# Nanobody variants against a RelE/ParE family toxin

The target is a bacterial RelE/ParE family toxin from a type II toxin-antitoxin system. Its site combines a strand near the N-terminus with helices bearing hydrophobic residues and arginines.

Target sequence: MPYEIVLTVEAIGDLRNLRADLRSKARSAIETYLRYEPMKVSKSRIKRLRGLLHPEYRLRVDELRVFYDIRENTVEVLAIVPKSEAEDWLEQNGEADEGSNSERSSE

Starting nanobody: DVQLVESGGGLVQPGGSLRLSCVASGFDFDLLRMGWVRQAPGKGLEWVSEISAFDDTKYADSVKGRFAISRDNAKNTLYLQMNRLKPEDTAVYYCARGELRRGNIDYAGQGTQVTVSS

Predicted structure:
């Protein structure tokens, strides 16, 4: 059963700001990898971001990183950023699962 | 300028089919939720169908199984295939941008008349 795919206002803005070829690649990858198996972790594509409430997952699309959450049968795409900005984005926008630094961190 | 231009309406017998088109310009069509609303004579607006930027579709119960919404992002065009038409489908059909199920219409076209009559 396919997941519904939803973009946040931020993700729409991110896509709007991409060159047309990168926008096309990002859209194609989201459809290809997140439509049916958005939780299927892989070495090169999907990573679960342990230790975070948001985002739960990251999809890799060449030089882009797609951050998303899954709610029931919906994939909510939160942001699409260059890999060079991904760590900073996570520091600024990520929401930790537990409030202190007493546990393992995600990368 | 944002423009939505509908076409494909007309007079058709019950049981017939029509395909509506809506050509969009002036915005990033491929990134936005689109849909159809309709207004029957003497009535308010009724939501018909919507389609997300990733082709996730939803339909009003009154048209489910008979109507099919689709989009072609390369042509900036939204479609509504209407099959097994009934006299109660008679209305002006509007192409619209927004969260139409929630009543949020950002923009709408001029509409195209669909008349289903013997």
């Amino acid at each position: 059963m396919p997941y519904e795919i939803v973009l946040t206002v931020e993700a729409i803005g991110d896509l709007r700001n991409l060159r047309a070829d990168l926008r096309s690649k990002a859209r194609s990858a989201i459809e290809t990898y997140l439509r049916y198996e958005p939780m299927k972790v892989s070495k090169s594509r999907i990573k679960r971001l342990r230790g975070l409430l948001h985002p739960e997952y990251r999809l890799r699309v060449d030089e882009l990183r797609v951050f998303y959450d899954i709610r029931e049968n919906t994939v909510e795409v939160l942001a699409i950023v260059p890999k060079s900005e991904a760590e900073d984005w996570l520091e600024q926008n990520g929401e930790a699962d537990e409030g202190s630094n007493s546990e393992r961190s995600s990368e | 300028d944002v423009q939505l231009v509908e076409s494909g309406g007309g007079l058709v017998q019950p049981g017939g089919s029509l395909r509506l088109s809506c050509v969009a310009s002036g915005f990033d069509f491929d990134l936005l939720r689109m849909g159809w609303v309709r207004q029957a004579p003497g009535k308010g607006l009724e939501w018909v169908s919507e389609i997300s930027a990733f082709d996730d579709t939803k339909y009003a119960d009154s048209v489910k199984g008979r109507f099919a919404i689709s989009r072609d992002n390369a042509k900036n065009t939204l479609y509504l295939q209407m099959n097994r038409l009934k006299p109660e489908d008679t209305a002006v059909y509007y192409c619209a941008r927004g969260e139409l199920r929630r009543g949020n219409i950002d923009y709408a076209g001029q509409g195209t008349q669909v008349t289903v009559s013997s």

All structures and binding outcomes here are computed, not measured. Numbering runs sequentially along each chain, without an antibody scheme.

Initially, binder L31 and F54 rest against the target's nonpolar residues and arginines. Binder D28, D30 and D56 form salt bridges with target arginines, and binder K58 pairs with target E4. Each candidate is built on, and compared with, the best design so far.

## L to W at position 31

Replacing L with W at position 31 gives a far poorer predicted binder. The leucine nestles among target I12, L15, R16 and R23, whereas the candidate cannot be placed reliably. Tryptophan is probably too large for this space, and L31 stays.

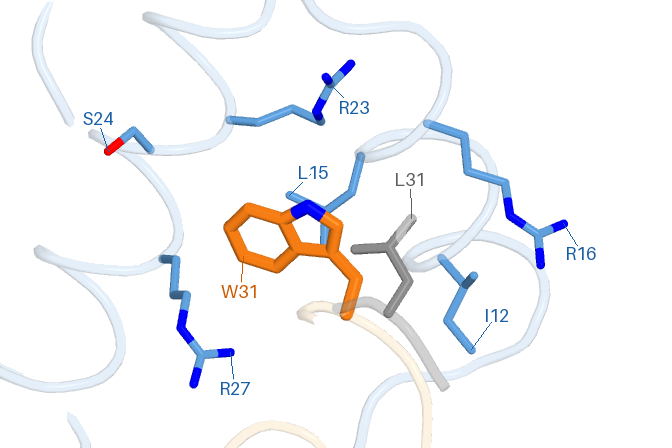
L to W at position 31, with the old side chain gray, the new one orange, and target residues including I12, L15, R16 and R23 blue. Dashes in these pictures mark polar contacts in a single prediction; the text follows the consensus of the predictions, so the two can differ.

## D to F at position 28, D to E at position 30

With D to F at position 28 and D to E at position 30, predicted affinity increases. Binder F28 trades salt bridges to target R16 and R23 for packing against them, a common arrangement for aromatic rings. Binder E30 preserves the salt bridge to target R23 and the backbone hydrogen bond to R27. Either replacement could be responsible, and both carry forward.

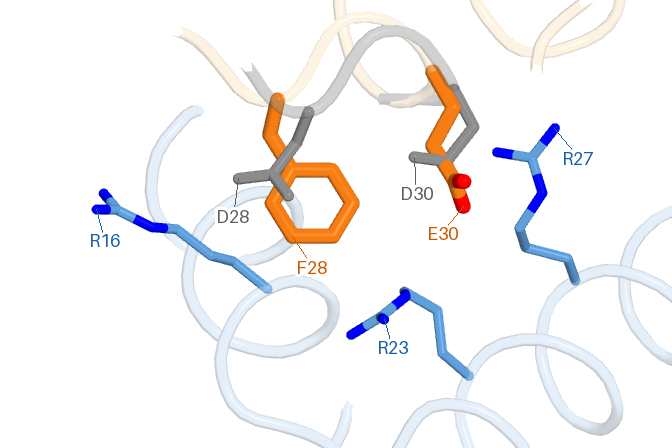
D to F at position 28 and D to E at position 30, beside target R16, R23 and R27.

## F to D at position 28, D to R at position 56

F to D at position 28 with D to R at position 56 is predicted to be severely damaging. No dependable pose remains. Binder D56 normally touches target E4, hydrogen-bonds to the I5 backbone and pairs with R35, which an arginine might repel. Losing the F28 ring may also matter. Neither replacement is kept.

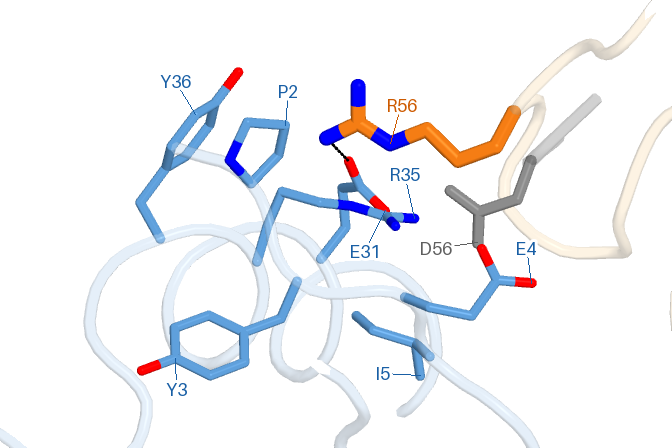
D to R at position 56, near target E4, I5 and R35.

## S to F at position 52

The candidate with S to F at position 52 comes out far behind in the prediction. Serine only grazes target I5, yet phenylalanine leaves the complex unresolved, suggesting little room beside the strand. S52 remains.

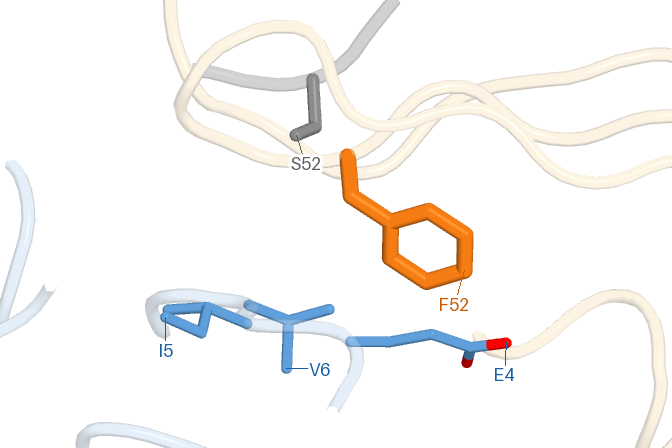
S to F at position 52, alongside target E4, I5 and V6.

## R to Y at position 33

Predicted affinity decreases sharply with R to Y at position 33. The arginine makes only marginal contact with target V6, which does not explain why the candidate lacks a credible pose. R33 is retained.

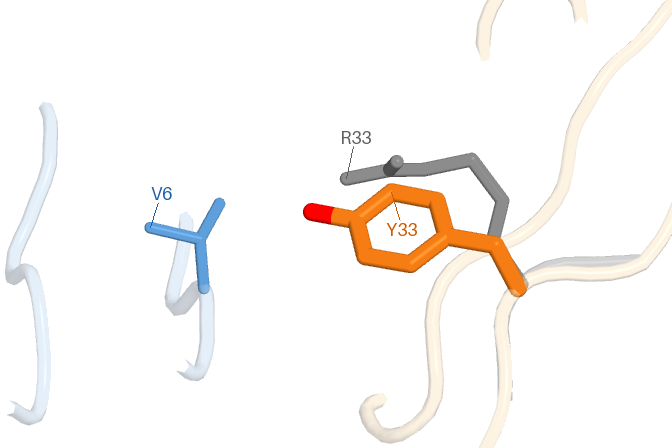
R to Y at position 33, next to target V6.

## F to Y at position 54, K to S at position 58

F to Y at position 54 and K to S at position 58 make a much poorer predicted binder. Binder F54 sits among target I5, L7, R27 and I30, while K58 pairs with target E4. The candidate's placement is uncertain, perhaps from burying a hydroxyl, losing the charge pair, or both. It is set aside.

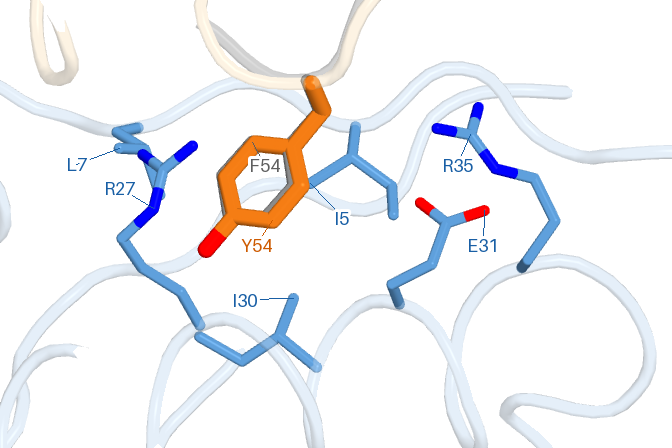
F to Y at position 54, among target I5, L7, R27 and I30.

## K to H at position 58

K to H at position 58 is predicted to be advantageous. The salt bridge to target E4 gives way to a faint contact, so that charge pair appears dispensable. The contacts do not account for the gain. H58 joins the best design so far.

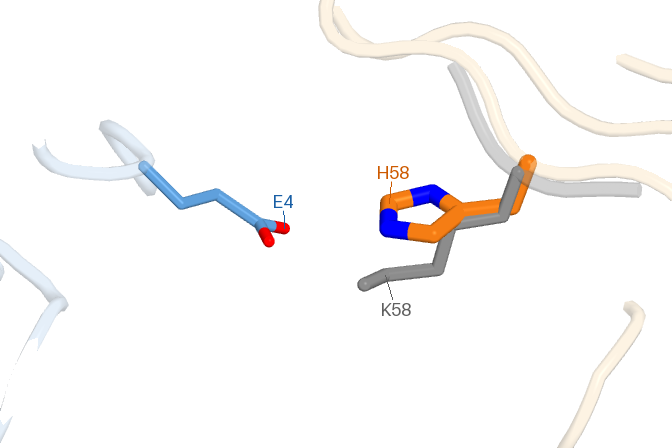
K to H at position 58, with target E4.

## F to S at position 28, A to I at position 53

Combining F to S at position 28 with A to I at position 53 greatly decreases predicted affinity. No convincing complex emerges. Serine offers little surface to target R16 and R23, and branched isoleucine may disturb the backbone hydrogen bond from binder position 53 to target R27. The effects cannot be separated, and both replacements are dropped.

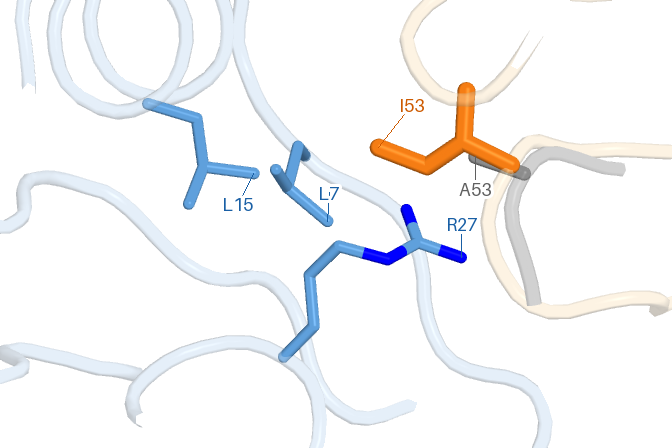
A to I at position 53, near target L7, L15 and R27.

## L to Y at position 32, R to K at position 101

L to Y at position 32 with R to K at position 101 comes out ahead in the prediction. Tyrosine leans on target I12, as leucine does, while binder position 101 gives up a glancing contact with target E4. The ring may cover I12 better, but neither replacement is tested alone. Both carry forward.

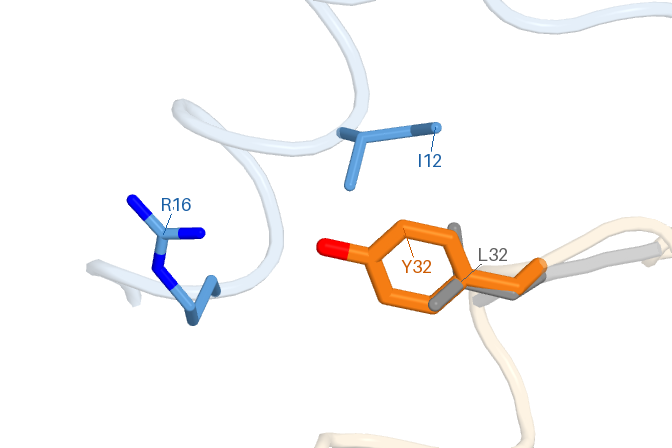
L to Y at position 32, beside target I12 and R16.

## D to W at position 56

D to W at position 56 yields a poorer predicted binder. Tryptophan lies against target P2, Y3 and E4, and binder R33 gains a salt bridge to E4. These contacts apparently fail to repay the lost hydrogen bond to the target's I5 backbone and salt bridge to its R35. D56 stays.

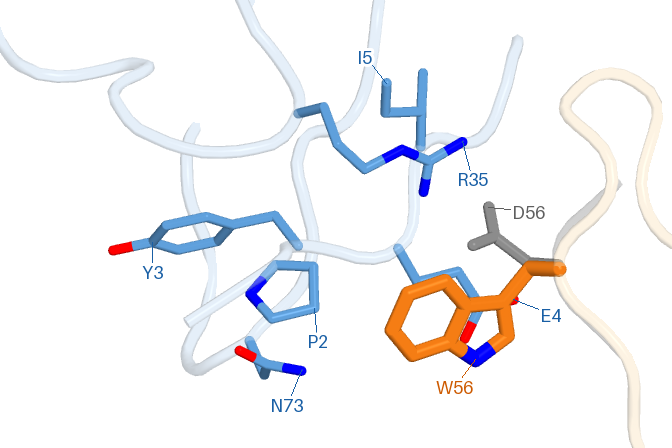
D to W at position 56, with target P2, Y3, E4, I5 and R35.

## F to E at position 28, D to W at position 56

F to E at position 28 with D to W at position 56 falls far behind in the prediction. Binder W56 makes the same exchange as before and adds a hydrogen bond to target E4, which again pairs with binder R33. Binder E28 touches target R16 but loses R23 and forms no salt bridge. The larger setback than with W56 alone suggests that a ring suits these arginines better than glutamate does. Neither replacement is kept.

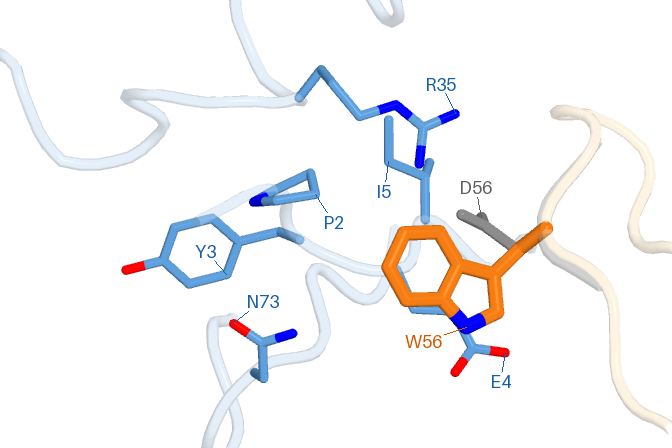
D to W at position 56, against target P2, Y3 and E4.

## F to D at position 28, D to R at position 56, with Y32, H58 and K101

On the updated background, F to D at position 28 and D to R at position 56 are again predicted to be highly damaging. The pose is unreliable, so the intervening replacements do not seem to offset changing the partners of target R16, R23 and R35. The best design so far stands.

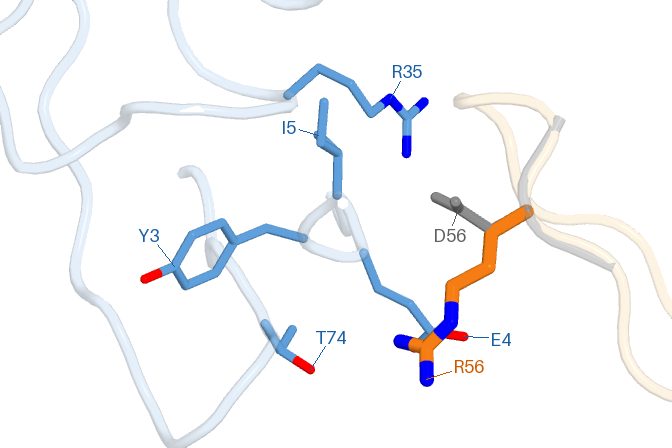
D to R at position 56, overlaid on the earlier design's pose near target E4, I5 and R35.

## L to W at position 31, D to R at position 56

Predicted affinity decreases steeply with L to W at position 31 and D to R at position 56. The candidate has no settled placement and is discarded. W31 alone has a similar effect in the starting design, plausibly by crowding target I12, L15 and R16, so this result says little about R56.

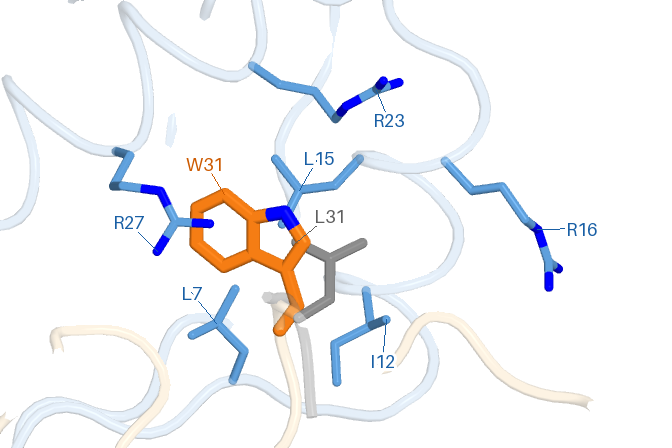
L to W at position 31, amid target I12, L15 and R16.

## E to W at position 30, R to V at position 33

E to W at position 30 plus R to V at position 33 gives a far poorer predicted binder. No trustworthy pose appears. Tryptophan cannot reproduce the salt bridge to target R23, but losing binder R33, near target V6, may suffice, given the earlier tyrosine result. Both replacements are dropped.

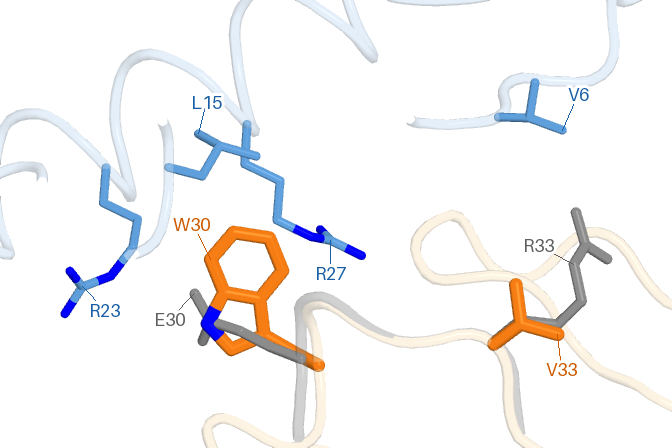
E to W at position 30 and R to V at position 33, with target V6, R23 and R27.

## L to F at position 31, Y to P at position 32

L to F at position 31 with Y to P at position 32 comes out far behind in the prediction. Both outgoing residues contact target I12, and the candidate's interface is undefined. Phenylalanine may crowd the helix, or proline may distort the binder loop. Neither is adopted.

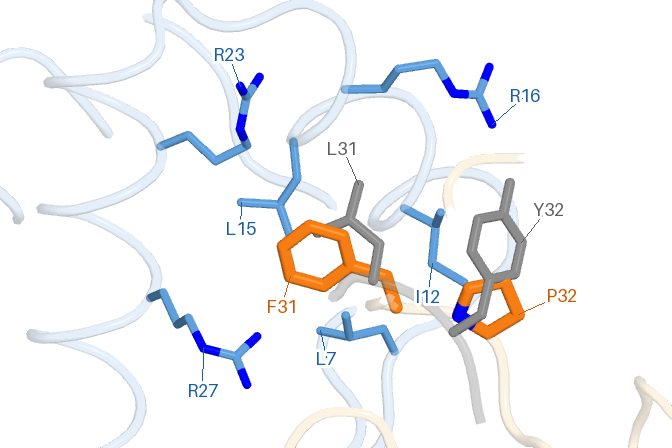
L to F at position 31 and Y to P at position 32, near target I12, L15 and R16.

## R to K at position 33, F to K at position 54

R to K at position 33 with F to K at position 54 is predicted to be very damaging. The candidate cannot be positioned with confidence. Position 33 keeps its charge, whereas K54 would bring a charge between nonpolar target I5, L7 and I30. That is a plausible cost, though not an isolated one, and neither replacement is kept.

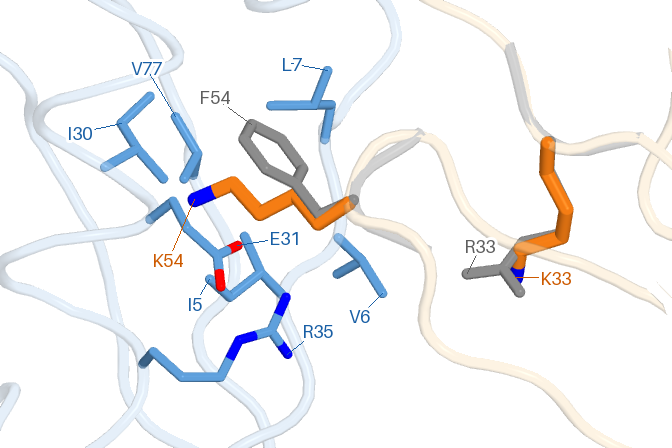
R to K at position 33 and F to K at position 54, overlaid on the earlier design's pose near target I5, V6, L7 and I30.

## The overall best design

The best design carries F28, E30, Y32, H58 and K101. It is a far better predicted binder than the start, with a confidently modelled interface in which H58 hydrogen-bonds to target E4.

Final sequence: DVQLVESGGGLVQPGGSLRLSCVASGFFFELYRMGWVRQAPGKGLEWVSEISAFDDTHYADSVKGRFAISRDNAKNTLYLQMNRLKPEDTAVYYCARGELKRGNIDYAGQGTQVTVSS

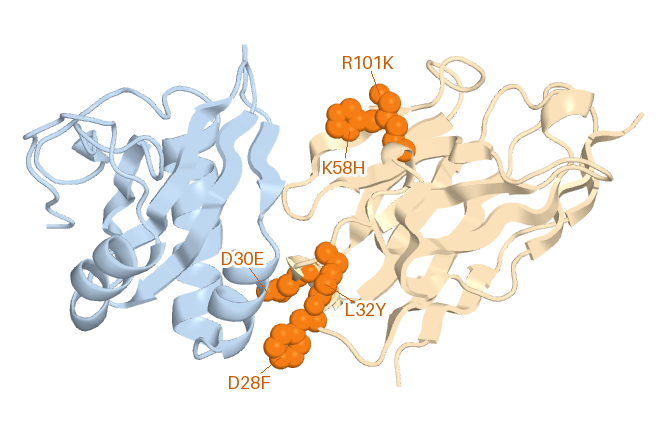
The whole final complex, with the target pale blue, the binder pale orange and side chains that differ from the start as orange spheres.

## What this target wants

The predictions favor a closely fitted hydrophobic center: binder L31 against target I12, L15 and R16, and binder F54 against target I5, L7, R27 and I30. Around it, they favor acids at binder positions 30 and 56, pairing with target R23 and R35, but an aromatic ring at position 28 against target R16 and R23. Histidine is preferred to lysine at position 58, and tyrosine fits at position 32, although its own contribution is unresolved.

They also favor keeping binder S52 and A53 small and retaining R33 despite its sparse contacts. The clearest things to avoid are tryptophan at 31 or 56, phenylalanine at 52 and tyrosine at 33. Arginine at 56, proline at 32, isoleucine at 53 and more polar residues at 54 also look unfavorable, but that evidence comes only from paired replacements.